The target was a DUF4188 domain-containing protein from Bacilli, modelled with the sequence: MNQGRYTVLPNESVTVFLIGLHINKWYKVHHWLPVLLAMPPMLSELSKDKSLGCLSYEMLFKYRGVMIVQYWETNEKLLSYAKMPVHLKAWRKFSKKLKHNEAVGFYHETYNVDSHQYENIYINMPDFGLGKALGNEPVSKATHTAKQRLKKHT

The starting design was a 63-residue minibinder: SLEDYSPEELYEMAVKEALKTLKKAKKNDKDEEELALLAATVTVVVAFFPYMMNGGDDDDDDQ

Predicted complex (target, then binder):
């Protein structure tokens, strides 16, 4: 735990990738459960090679689903990973479980965020989210307010 | 149909299959991160399934 107030200086661009599942029909266990259980191996495999460009992730469980927030160095590295043979093999297997399967929904969203287009604050948090991805530092007089945190810092 | 599976039977099936997946991953020497993510997923399935049974959003309108 980082005691006190922490922030990531927004000097880097970052790509934020949201990917997740929603259980539409709870009673169709054989249709949604294998899809849900297939995500942990794929996520673990991705996280083993930091050179791929995935800086960190957060896995969030919902009442009827899961969402994974991934922080990527660049959109280009995300797209390059999507085309890698090891990923495509896992993806083909995963997508077969989704085909003609309305018991579970799948989604993703990609946001390319330029430097100084984001701000953040962590209070008594472990390394989390953007702070885990890019590294955070204690808030100072120069970073006290949200407006100050958006500015260039040296 | 009504003679297929009760909600309680579906719950037991989900728990059994989820635990089997976790046990198989451990037997195959999957790393600690994968096992932790699977364990968390299994835990959530076990904890949330009863509430999904009562939600009924996708059931017939006759609830």
């Amino acid at each position: 735990m980082n005691q006190g107030r922490y922030t990531v200086l927004p000097n880097e661009s970052v790509t934020v990738f949201l990917i997740g599942l929603h259980i539409n029909k709870w009673y169709k266990v054989h249709h949604w459960l294998p899809v849900l259980l297939a995500m942990p191996p794929m996520l673990s495999e991705l996280s083993k090679d930091k050179s791929l460009g995935c800086l960190s992730y957060e896995m969030l469980f919902k009442y009827r689903g899961v969402m994974i927030v991934q922080y990527w160095e660049t959109n280009e590295k995300l797209l390059s990973y999507a085309k890698m043979p090891v990923h495509l093999k896992a993806w083909r297997k995963f997508s077969k479980k989704l085909k003609h399967n309305e018991a579970v929904g799948f989604y993703h969203e990609t946001y390319n965020v330029d430097s100084h287009q984001y701000e953040n604050i962590y209070i008594n948090m472990p390394d989390f989210g953007l702070g885990k991805a890019l590294g955070n530092e204690p808030v100072s007089k120069a970073t006290h307010t949200a407006k100050q945190r958006l500015k260039k810092h040296t | 149909s009504l003679e297929d599976y009760s909600p309680e039977e579906l719950y037991e099936m989900a728990v059994k299959e989820a635990l089997k997946t976790l046990k198989k991953a451990k037997k195959n020497d999957k790393d600690e991160e994968e096992l932790a993510l699977l364990a968390a997923t299994v835990t959530v399935v076990v904890a949330f399934f009863p509430y999904m049974m009562n939600g009924g959003d996708d059931d017939d309108d006759d609830q």

The site on the target comprised a largely nonpolar helical surface from V29 to L43, a polar edge at S44, S47 and K48, strand residues including Y57 and F61, and loops bearing W26, Y27, Y63 and R64. The binder covered it with two helices, their connecting loop and an acidic tail. All structures and effects were computed, and none was measured experimentally. Each candidate was made from, and compared with, the best design so far, called the reference. Below, residues belong to the binder unless assigned to the target.

The first mutation, F49V, replaced a helix 2 phenylalanine that lay against target W26, V29 and W32. Bearing it, the binder was predicted to bind less strongly. Valine reached only target W32, and V45 lost its contact with target L33. The short, branched side chain probably could not span this aromatic patch.

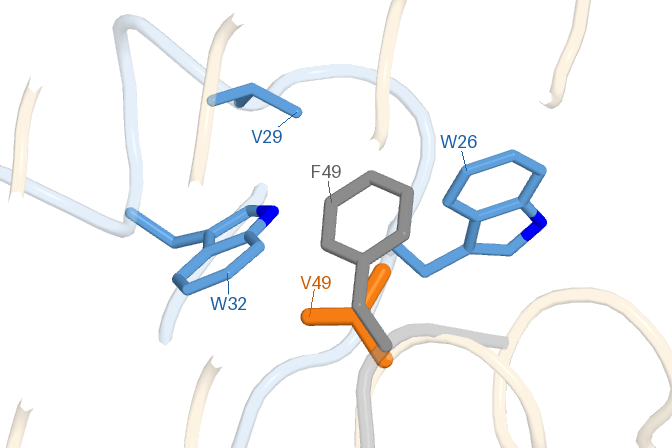
F49V beside target W26, V29 and W32, with the old side chain in gray, the new one in orange and target residues in blue. Throughout, dashed lines are the polar contacts of just the one model drawn; a bond that most other predictions lack is treated as absent in the text.

L37A shortened a helix 2 leucine nestled among target P40, L43 and Y57. In the model, it left the binder far worse at binding. Alanine retained only target P40, and T41, V45 and F48 also lost contacts, suggesting that the leucine helped seat the whole helix.

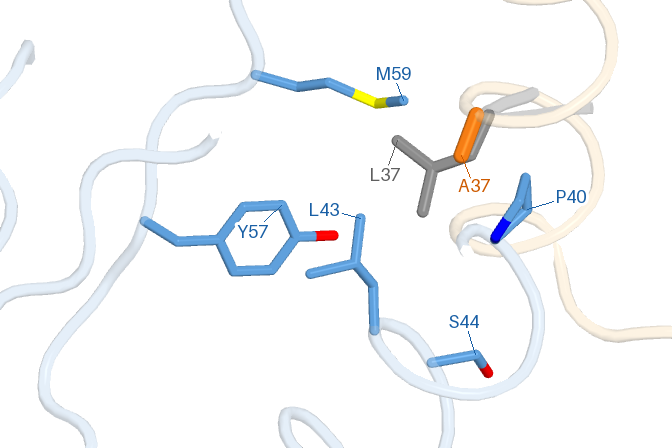
L37A with target P40, L43, S44, Y57 and M59.

T21A, at a helix 1 threonine touching target L37, was evaluated together with F49V at the aromatic patch. Predicted binding was far weaker than for the reference. A21 still met target L37, V49 again reached only target W32, and packing thinned along helix 2. Since F49V alone had cost less, T21A probably added to the loss, although its own contacts did not show why.

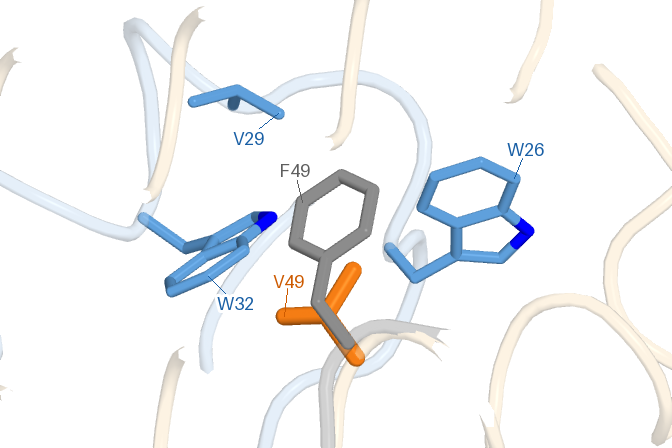
The F49V mutation of this pair, with target W26, V29 and W32.

Y51F removed the hydroxyl from a helix 2 tyrosine that rested on target Y63 and hydrogen-bonded to it through the backbone. With this mutation, the binder was expected to bind with about unchanged strength. Phenylalanine preserved both interactions, so the hydroxyl appeared dispensable. Like other ties, this one was not carried forward.

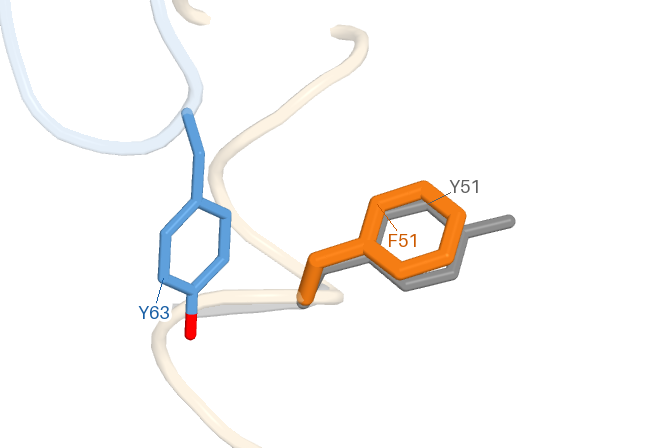
Y51F next to target Y63.

D59L replaced a tail aspartate that only grazed target W26 and Y27. The modelled binder appeared no better or worse at binding. Leucine settled against both rings, but nonpolar contact from a presumably mobile tail may have been worth little.

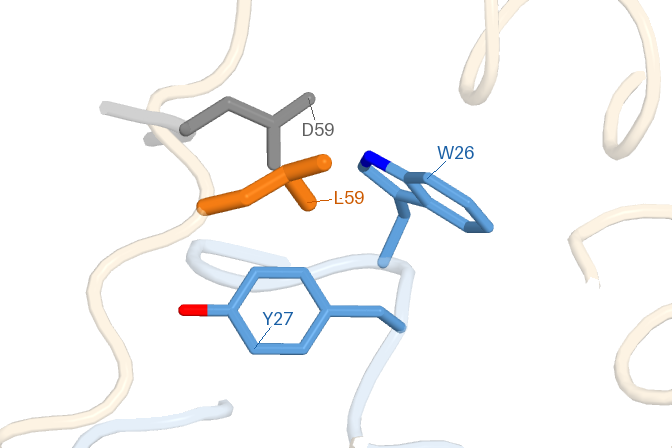
D59L with target W26 and Y27.

M52K was evaluated at a helix 2 methionine surrounded by target I23, W26, W32, Y63 and R64, with a backbone hydrogen bond to that arginine. This candidate was predicted to bind far more weakly than the reference. Lysine made no stable contact, the binder shifted, and F48 left target K62 and Y63. The mostly nonpolar pocket probably could not accommodate a charge, especially beside an arginine.

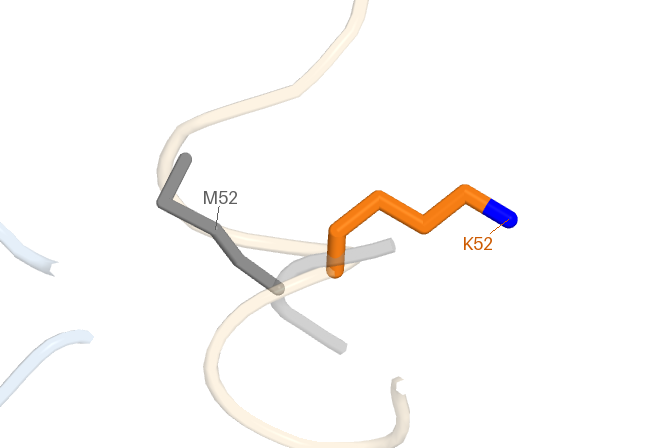
M52K, with the old binder laid onto the new pose and no target residue near enough to draw.

A14K and L38R replaced a helix 1 alanine that brushed target V29 and L33 and a helix 2 leucine lying on target P40. Bearing both, the binder was predicted to bind far less strongly. It could not be placed reliably on the target. Long, charged side chains plausibly suited this nonpolar surface poorly, but their separate effects were unresolved.

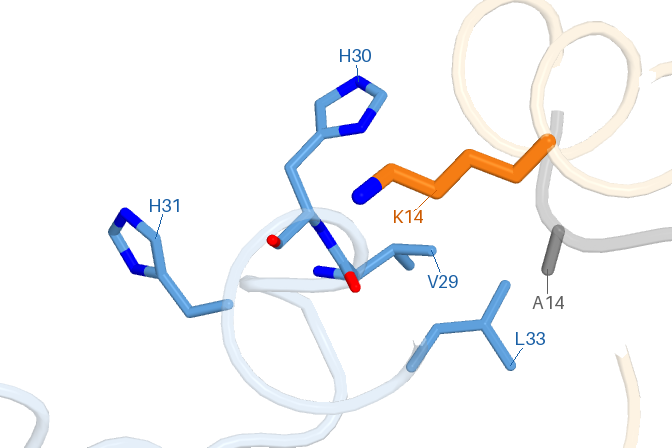
A14K laid onto the earlier design's pose, with target V29, H30, H31 and L33.

Y51K and M53L changed the helix 2 residues resting on target Y63 and W26, respectively. In the model, the pair left the binder far worse at binding. Both new side chains kept those partners, but the backbone hydrogen bond to target Y63 disappeared and M52 withdrew from target I23 and W32. Loosening of the intervening methionine may explain the loss, which could not be assigned to either mutation alone.

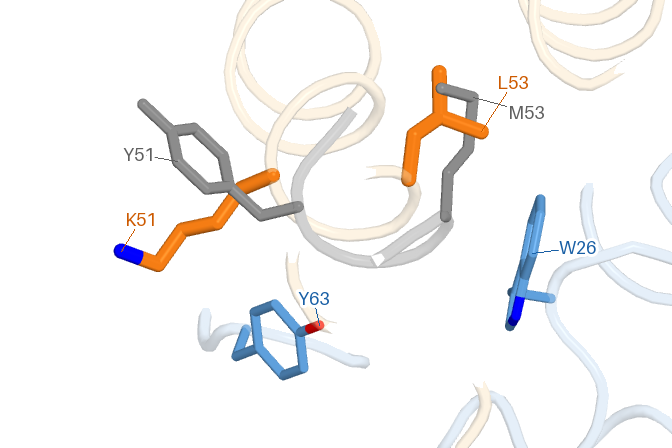
Y51K and M53L with target W26 and Y63.

D58A was evaluated in the tail, where aspartate formed a salt bridge with target R64 and a hydrogen bond to the backbone of target W26. Computed binding was about as strong as for the reference. Alanine held no lasting contact, and the backbone bond from M52 to target R64 also went. These polar interactions may have gained little over contact with water.

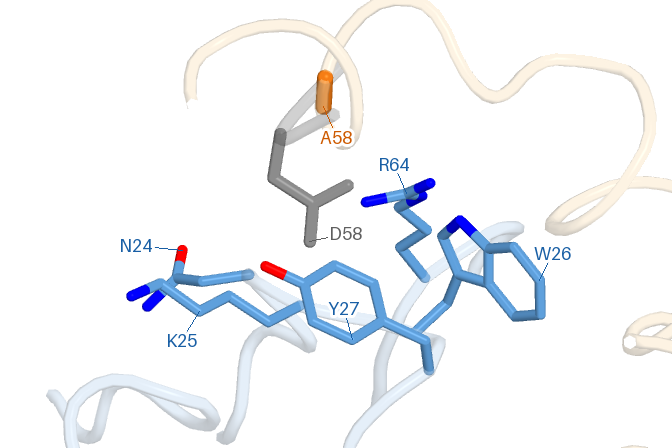
D58A with target N24, K25, W26, Y27 and R64.

A40Q and T41L enlarged adjacent helix 2 residues that both touched target F61, with T41 also meeting target L36. With both mutations, predicted binding strength was essentially unchanged. Q40 stayed on target F61, while L41 added target L37 and P40 to the threonine's partners. Losses elsewhere, including V45 against target L33 and M52 against target W26, may have offset the extra packing.

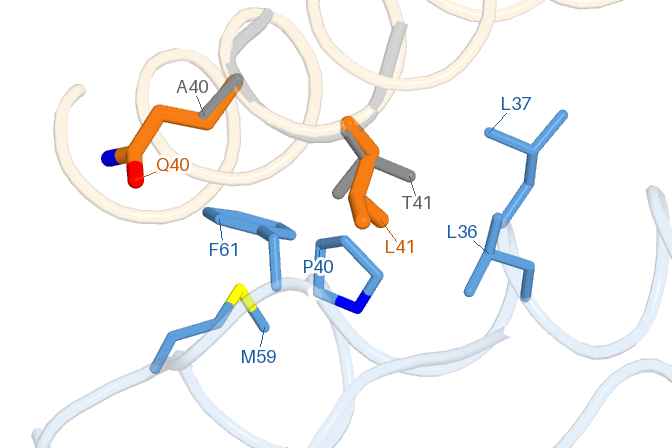
T41L and A40Q with target L36, L37, P40, M59 and F61.

E34T and L37K altered the early part of helix 2, where glutamate lay along target P41 and S44 and leucine met target P40, L43 and Y57. The modelled binder appeared far worse at binding. No dependable bound arrangement emerged. Together with L37A, this was consistent with a need for nonpolar bulk at position 37, though E34T may also have contributed.

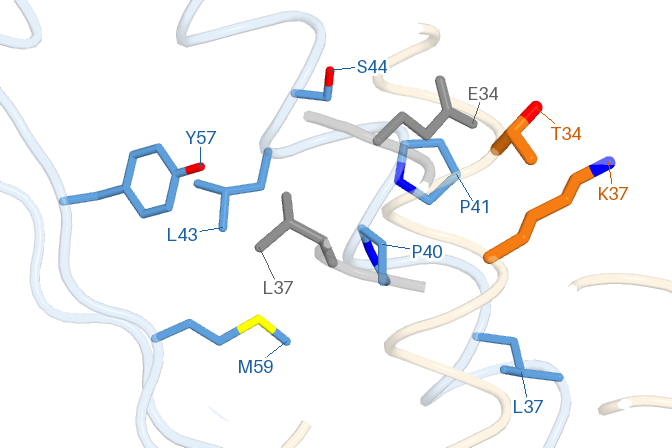
L37K and E34T laid onto the earlier design's pose, with target L37, P40, P41, L43, S44, Y57 and M59.

D58E lengthened the tail aspartate that engaged target W26 and R64. On evaluation, this candidate was predicted to bind about as strongly as the reference. E58 found no stable partner, but D59 formed a salt bridge with target R64, as did D62 with target K25. As with D58A, the tail's exact pairing seemed to matter little.

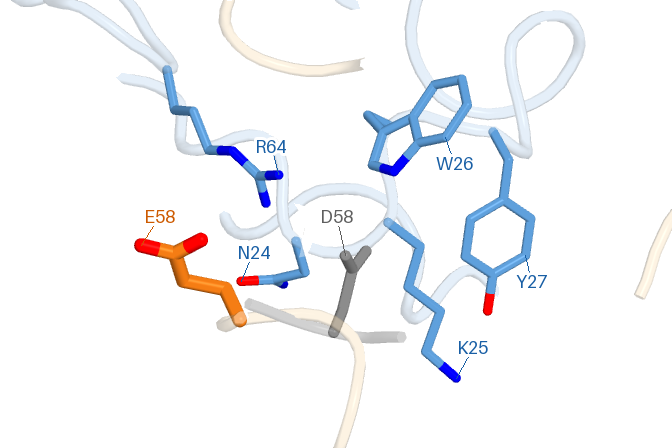
D58E with target N24, K25, W26, Y27 and R64.

E17M replaced a helix 1 glutamate that leaned on target L33. Bearing this mutation, the binder was predicted to bind more strongly, and it became the reference. Methionine kept target L33 and extended to target H30 and P34, although T41 lost target L36. A flexible, nonpolar chain probably covered this surface without the cost of stripping water from a carboxylate.

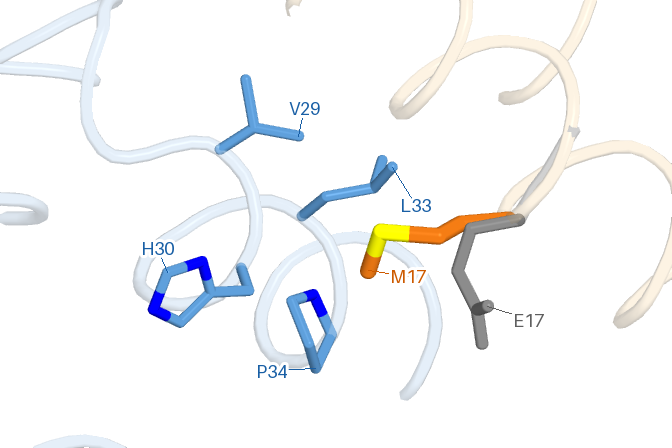
E17M with target V29, H30, L33 and P34.

M13E changed a helix 1 methionine that had no persistent target contact in the new reference. In the model, it left the binder no better or worse at binding. Glutamate lay against target H30 and hydrogen-bonded to it, while Y51 lost its packing against target Y63. A bond at the rim may simply have replaced bonds to water.

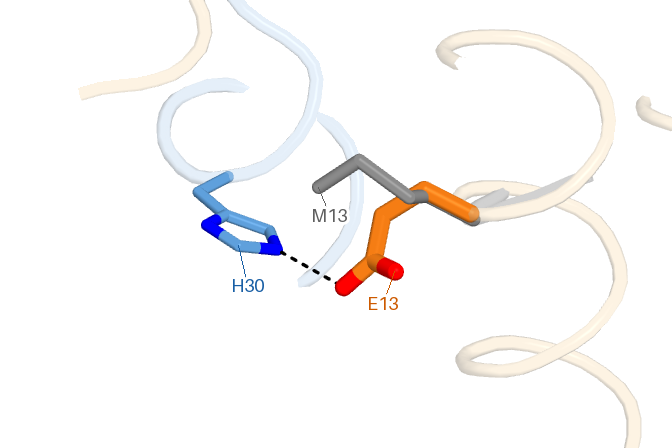
M13E beside target H30.

L38Q and F49M were evaluated together, replacing the leucine on target P40 and the phenylalanine on target W26, V29 and W32. Predicted binding fell far below that of the reference, and the binder's position became uncertain. Both positions had now fared poorly in every candidate that altered them, suggesting a preference for nonpolar packing at 38 and a ring at 49, but this pair did not separate the two.

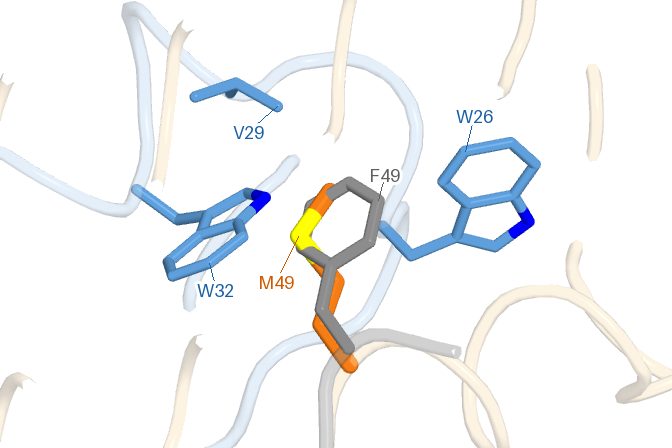
F49M with target W26, V29 and W32.

L2D replaced a leucine near the N terminus that touched target K28 in the reference. With this mutation, the binder was expected to bind with much the same strength. Aspartate formed no lasting contact despite the lysine's opposite charge, perhaps because the terminus was too mobile to hold a salt bridge.

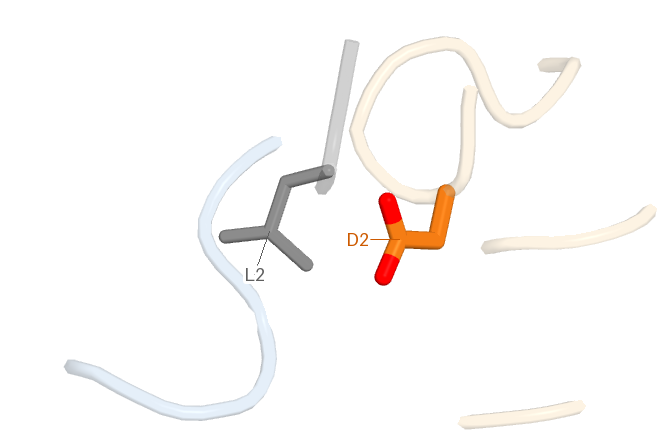
L2D, with the old binder laid onto the new pose and no target residue within drawing distance.

D31S and A40Q replaced the connecting loop's aspartate, which hydrogen-bonded to target S44 and paired with target K48, and the alanine on target F61. In the model, they left the binder better at binding, and both joined E17M in the reference. S31 kept the hydrogen bond without the salt bridge, and Q40 remained on target F61. T41 regained target L36 and F48 gained target F61, although V45 lost target W32 and Y51 lost its backbone bond. Helix 2 may have settled more favorably. A40Q had tied when paired with T41L, but neither it nor D31S was tested alone, so the gain belonged to the pair.

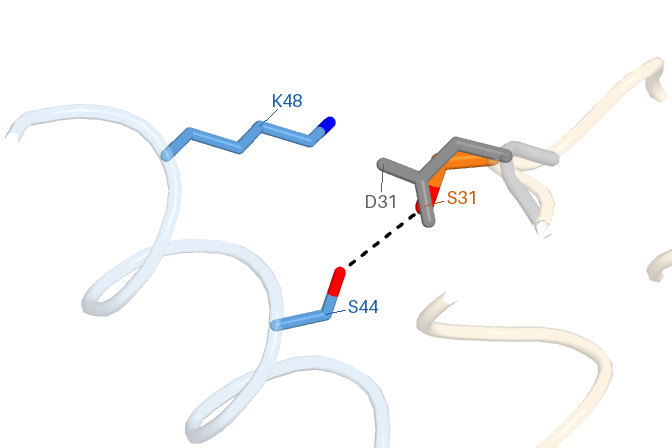
D31S with target S44 and K48.

F49V and M52K were evaluated on this reference, in which F49 covered target W26, V29 and W32 and M52 sat among target I23, W32, Y63 and R64. The candidate was predicted to bind far more weakly, and no reliable complex was obtained. Each mutation had been unfavorable alone, and the gains elsewhere apparently could not compensate for disrupting this nonpolar cluster.

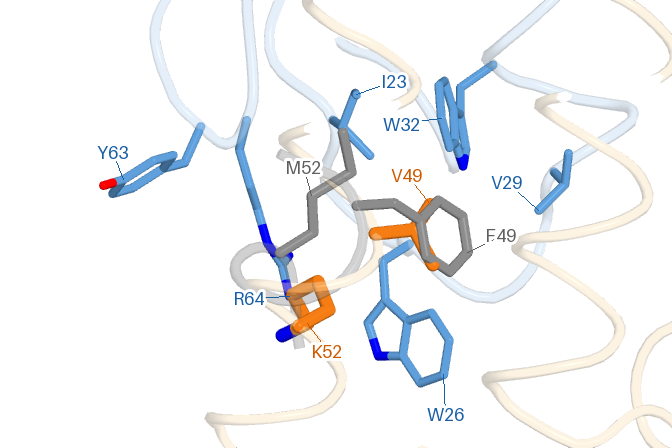
M52K and F49V laid onto the earlier design's pose, with target I23, W26, V29, W32, Y63 and R64.

A14G and E34T changed the alanine skimming target V29 and L33 and the glutamate lying along target P41 and S44. Bearing both, the binder was predicted to bind far less strongly. G14 remained marginal to the interface, while T34 kept target P41 and hydrogen-bonded to target S44, so the contacts did not explain the loss. Glycine and threonine both favor helices less than the residues they replaced, and either might have destabilized the binder.

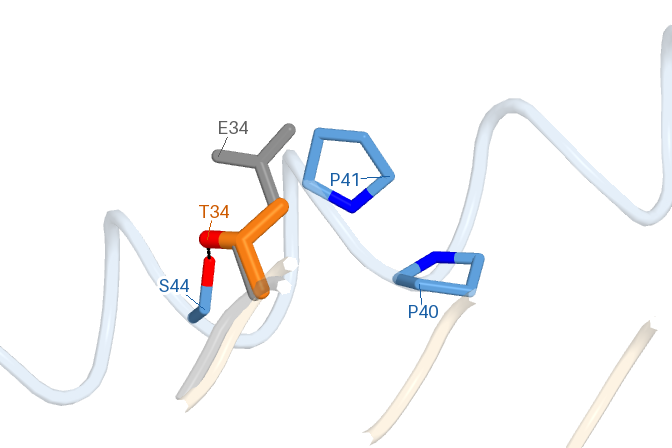
E34T with target P40, P41 and S44.

The best design carried E17M, D31S and A40Q, had a confidently modelled interface, and was predicted to bind far better than the starting design: SLEDYSPEELYEMAVKMALKTLKKAKKNDKSEEELALLAQTVTVVVAFFPYMMNGGDDDDDDQ

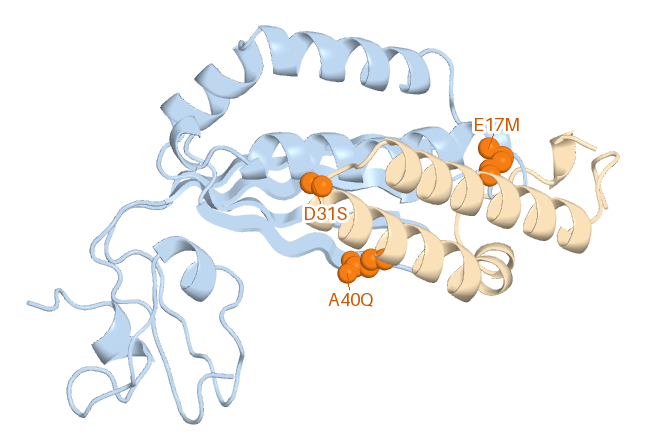
The final complex, with the target in pale blue, the binder in pale orange and the side chains changed by E17M, D31S and A40Q as orange spheres.

Overall, the predictions favored nonpolar anchors at both ends of helix 2: leucine at 37 against target P40, L43 and Y57, phenylalanine at 49 across target W26, V29 and W32, and methionine at 52 in the pocket beside target I23 and Y63. Between them, Q40, T41, V44 and F48 surrounded target F61. On helix 1, methionine was preferred to glutamate at 17, facing target H30, L33 and P34. Serine at 31, hydrogen-bonded to target S44, was favored in combination with glutamine at 40.

The predictions disfavored shrinking the anchors at 37 and 49 or placing lysine at 52. Evidence from paired mutations also argued for keeping A14, T21, E34 and L38, along with M53 and an aromatic ring at 51. Changes to the tail, the N terminus and the rim at position 13 made little difference, so the modelled target appeared to reward well-fitted nonpolar side chains at the core of the site more than salt bridges or hydrogen bonds around its edge.